A tyrosine on a strand, with acidic residues to one side and a histidine to the other, marked the middle of the binding site on HI_0931, an uncharacterized protein from Haemophilus influenzae.

Target sequence: MKSHRTLYKSAVFLYLIFKGKRMLHLTLEDELFLGTPKQVGTHSTVFEHFAVMFEDDGETGYFYALDMRQNAQPIVDMLHVYNVDSTSNHHEARKLEICWDESGYVALLLINGYPHAVFDFARLVGYNSNKYPQPDLMSMWTREEITNKQAEQWLGVKTIR

Starting minibinder, 89 residues: MTEKEKLLAMLEELRRRLKALSEKQIALAESGEDRLQIDMYYRRFLDVISEIEENDTPALRQKLIRKLFKFAERFGGEEEVQEAVDMLR

The predicted pose of the binder on its target:
């Protein structure tokens, strides 16, 4: 491979959700084995300077928000997704997806089709299950808990899980 | 000072030290990729510190210690890392 992107790694797959709901742009689809190291990320489909990255460092899953206009320290927020030692079935593949909404401001990390972490770059809100970790004292970012109602609104469908 | 207050004071000092370490190593880094990775480690440290603040266990302290040693191995700052590790013991 002679470039940073291959056809299948760099392809942006656009999924249309029928029934008049919000359209999500699928920017990454991958397999996830909890506790197997991985770093993958994508840019907003609208704003090239906004990006997100998922990481499993072997012990913990993280989701990072980046603003590339901040050259010295582009990471502007980070969310705790999971602790590997608090999970099970590490040999089972899970579907990992990163989606951006139509506005280009909202990035979602989906595991098996359910949002586990979300950044809203317009509102400066990080969403996860436990509000972990608290933002830096000087950060303008805030924390919210993901609710099923909010997940349904982002995905444009009713979710059960 | 209560045990909880002692813990919170120690964690606050640890946060200050790790911020300084991160800034030092970012200034020494020769690539944007290294600067990004250093900042990622710093944020991982803060995440574990928040977990310790909520429920201080030997396992969580060891988790932070492991991440600190991996940082030093990869990016340097061995003295600052050892001082942080000593605070956790």

All structures and binding effects described here were computed, and none was checked by experiment.

That tyrosine was the target's Y62, and the binder's second helix ran across it. Binder D47 hydrogen-bonded to target Y62 and H80, while binder R44 formed salt bridges with target E55 and D57. At one end of the helix, L36, M40 and R43 gathered around the target's I75; at the other, S50, E51 and E54 met its Y132. From the third helix, K63, R66 and K67 reached a polar edge made of target D57, E59, T60 and N83.

The first mutant combined M40Y and S50M in the second helix, and predicted affinity was essentially unchanged. The tyrosine lay against target M53, Y64 and I75, as the methionine had, while position 50 moved from target Y132 to P133 and Q134. Binder L36 gained contact with target L66, but binder E51 lost its hydrogen bond to target N83. Gains and losses may have cancelled, and the starting design remained the current lead.

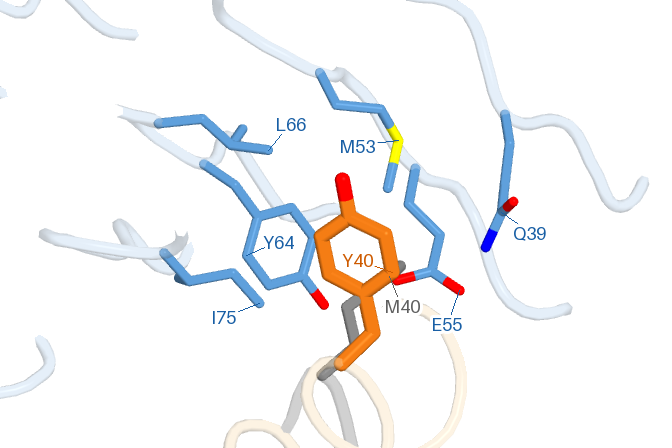
M40Y, with the old side chain in gray, the new one in orange, and target residues including M53, Y64 and I75 in blue. Dashes in these pictures mark polar contacts in a single prediction; the discussion ignores those that don't recur across predictions.

With R35Q, K67Y and V81I, predicted affinity rose. Positions 35 and 81 had no lasting contact with the target before or after. At 67, salt bridges to target D57 and E59 gave way to a tyrosine that rested on D57 and hydrogen-bonded to D57 and T60, while binder K70 took over the pairing with E59. A ring offering both packing and a hydroxyl was the likeliest explanation, although it was not tested alone. All three replacements were carried forward.

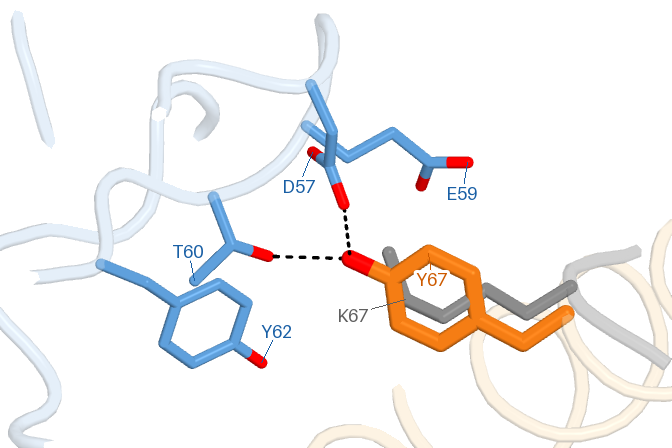
K67Y beside target D57, E59, T60 and Y62.

R44L, R66Y and Y67R together had a strongly negative predicted effect. The binder could no longer be placed reliably on the target. In the current lead, R44 had paired with target E55 and D57, R66 with target E59, and Y67 had hydrogen-bonded nearby. Stripping these acidic residues of their partners was a plausible cause, but the blame could not be divided.

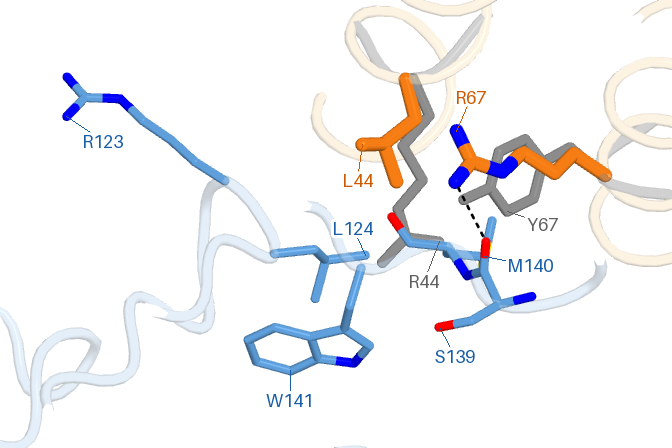
R44L and Y67R, with the old binder superimposed on the new pose, near target R123, L124, M140 and W141.

R44K, made alone, raised predicted affinity and entered the current lead. Like the arginine, the lysine formed salt bridges with target E55 and D57 and leaned on Y62. Its smaller charged group may have fitted more easily, but the contacts themselves did not explain the gain.

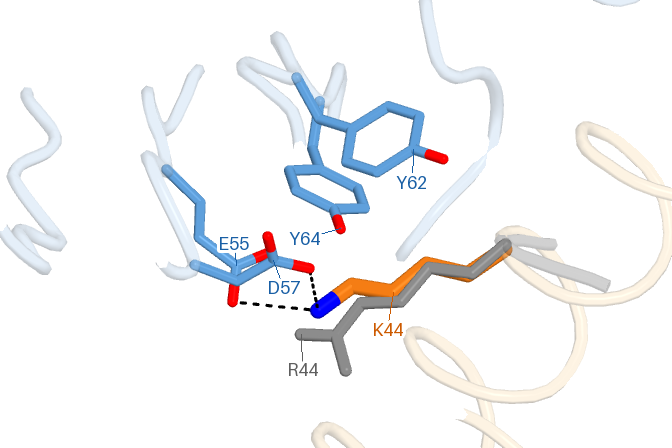
R44K among target E55, D57, Y62 and Y64.

Next came K63N in the third helix, and predicted affinity fell sharply. The lysine had hydrogen-bonded to target T60 and N83; with asparagine, no dependable binding mode emerged. Asparagine can also donate hydrogen bonds, so the missing ingredient was probably reach, positive charge or both.

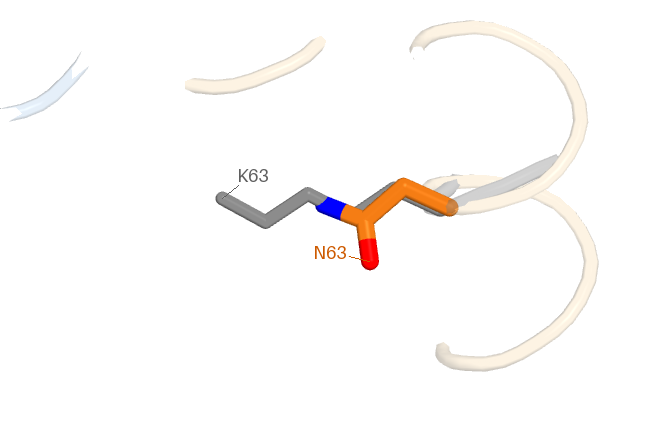
K63N, with the old binder overlaid on the new pose and no target residue near enough to draw.

Pairing K44M with S50I also brought a large fall in predicted affinity. The binder's position became uncertain, leaving no new contacts to interpret. Methionine is about as long as lysine but cannot form salt bridges with target E55 and D57, which suggested that charge mattered. A branched isoleucine where serine had touched target Y132 could have contributed too.

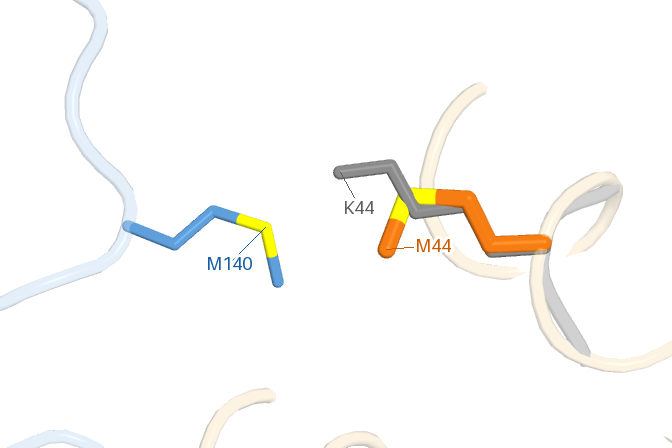
K44M near target M140, with the old binder aligned to the new pose.

For E51W with Y67S, the predicted effect was negative. The tryptophan lay against target H80 and Y132 but gave up the glutamate's hydrogen bond to N83, and binder D47 lost its bond to H80. Serine at 67 kept none of the tyrosine's contacts with target D57 and T60, presumably being too short. New contacts from binder Q37, D39 and M40 apparently did not compensate.

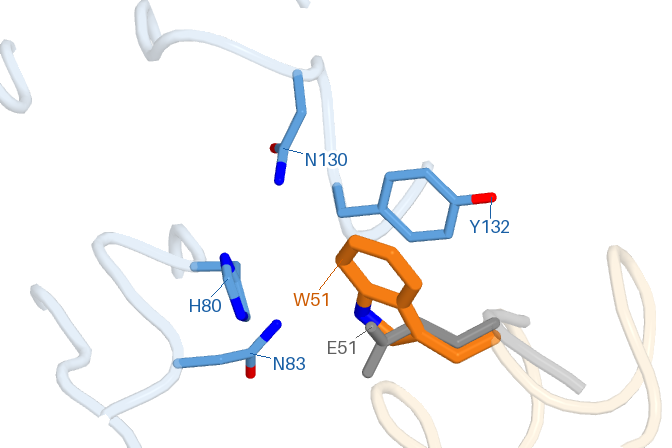
E51W alongside target H80, N83, N130 and Y132.

D47I, in the second helix, lowered predicted affinity. The isoleucine settled against target M78, Y132 and P133, but the aspartate's hydrogen bonds to Y62 and H80 were gone. Neighboring binder residues also lost contacts, although binder E33 gained some with target R5 and T6. The middle of the site seemed to prefer a hydrogen-bonding partner to extra hydrophobic surface.

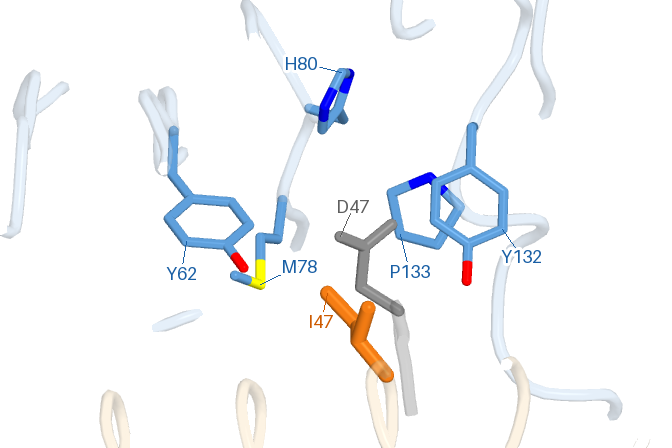
D47I with target Y62, M78, H80, Y132 and P133.

The mutant carrying M40K, K44G and Y67Q showed a steep drop in predicted affinity. It gave no trustworthy model of the complex. It put a charge where methionine had covered target M53, Y64 and I75, swapped a salt-bridging lysine for helix-weakening glycine, and removed the ring beside target D57. Any of these could have been costly.

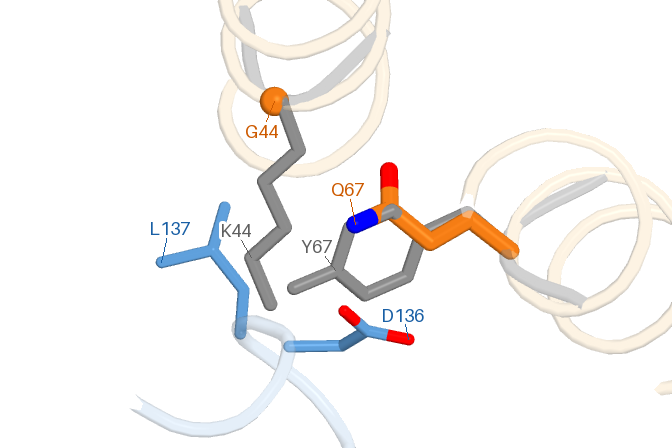
Y67Q and K44G, with the old binder superimposed on the new pose, near target D136 and L137.

When E5D was combined with R43A, the predicted effect was again strongly negative. No convincing docked arrangement remained. E5, in the first helix, had made no stable target contact, whereas R43 had hydrogen-bonded to the backbone of target I75 and stretched along I75 and M78. Truncating the arginine was therefore the more likely cause, though an effect of E5D could not be excluded.

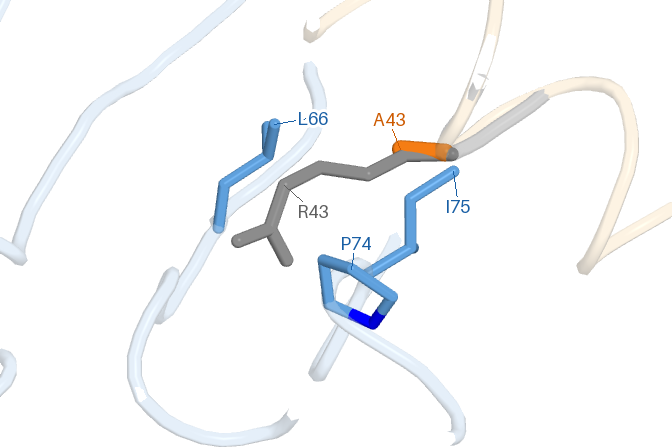
R43A near target L66, P74 and I75, with the old binder overlaid on the new pose.

K4R, R43F and Y67R left predicted affinity about level, and the current lead stood. Position 4 stayed out of the interface. Phenylalanine at 43 lost the backbone hydrogen bond but covered target I75, D77 and M78, suggesting that bulk there mattered more than charge. Arginine at 67 hydrogen-bonded to target T60 and Y62, while binder K63 lost its bond to T60. Since Y67R was tolerated here, R44L and R66Y became the stronger suspects in the earlier mutant that shared it.

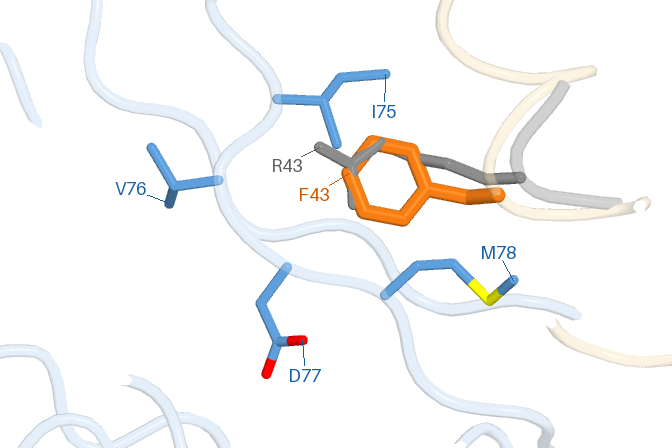
R43F beside target I75, V76, D77 and M78.

With L36V, M40Y and Y67F, predicted affinity fell a long way. The shorter valine kept target P74 but lost I75. Tyrosine at 40 hydrogen-bonded to target E55 and stayed on Y64, but left M53 and I75. Phenylalanine at 67, lacking the hydroxyl, only grazed target D57 and Y62. Because M40Y had been tolerated in another setting, the damage may have come from the other replacements or from the combination.

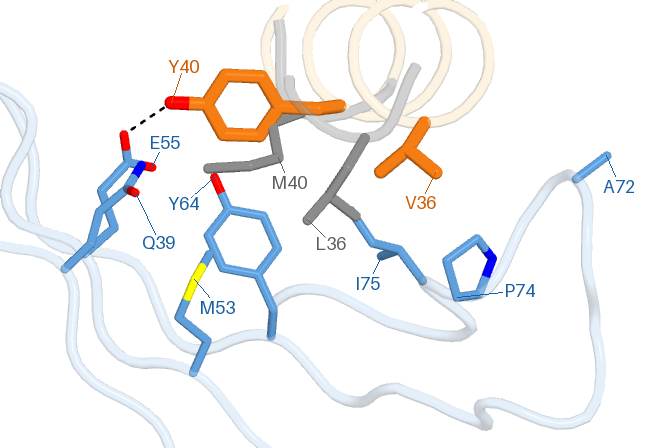
M40Y and L36V among target residues including M53, E55, Y64, P74 and I75.

L46M with E54D had a slightly positive predicted effect, and both were kept. Neither side chain at 46 engaged the target consistently. At 54, the glutamate had only brushed target Y132, whereas the shorter aspartate hydrogen-bonded to it, a possible source of the small gain. Target E59 meanwhile lost its salt bridge with binder K70 and gained contact with binder Y67.

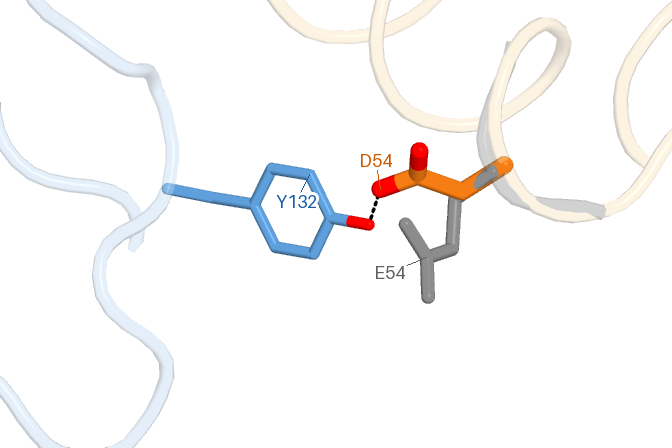
E54D next to target Y132.

K44V, on its own, made predicted affinity fall sharply. The binder again lacked a well-defined placement. Valine is short, uncharged and a poor helix former, and could not replace the lysine's salt bridges to target E55 and D57. This single replacement supported what the mutants with leucine, methionine and glycine had suggested: position 44 probably needed a positive charge.

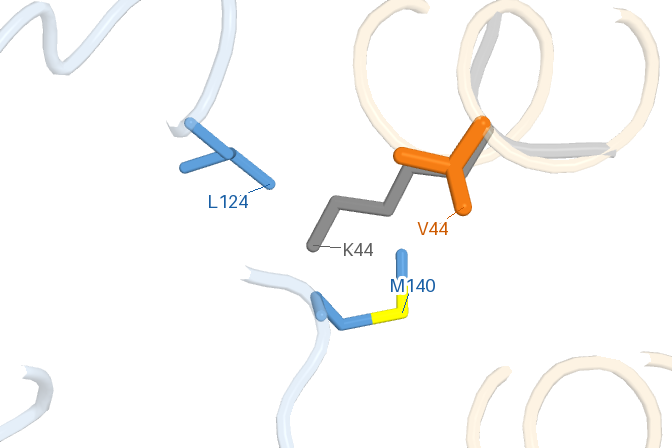
K44V, with the old binder aligned to the new pose, near target L124 and M140.

The best design of the series carried R35Q, R44K, L46M, E54D, K67Y and V81I, and its predicted binding was far better than that of the start.

Final sequence: MTEKEKLLAMLEELRRRLKALSEKQIALAESGEDQLQIDMYYRKFMDVISEIEDNDTPALRQKLIRYLFKFAERFGGEEEIQEAVDMLR

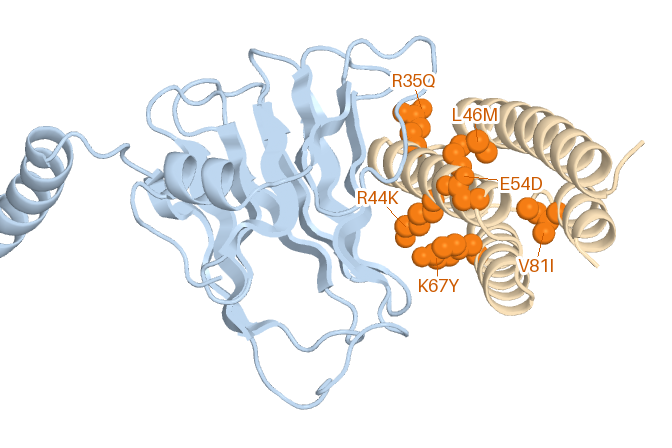
The whole final complex, with the target in pale blue, the binder in pale orange and the side chains that differ from the start as orange spheres.

Overall, the predictions favored a binder with a polar center: a positive residue at 44, preferably lysine, facing target E55 and D57, aspartate at 47 for target Y62 and H80, and lysine at 63 for target T60 and N83. With less certainty, since these positions changed only in combinations, they favored tyrosine or another long hydrogen-bonding side chain at 67, aspartate at 54 beside target Y132, and substantial side chains at 36, 40 and 43 to cover the hydrophobic patch around target I75. They argued against a neutral residue at 44, a hydrophobic one at 47, a short one at 63 and, more tentatively, small side chains at 43 or 67.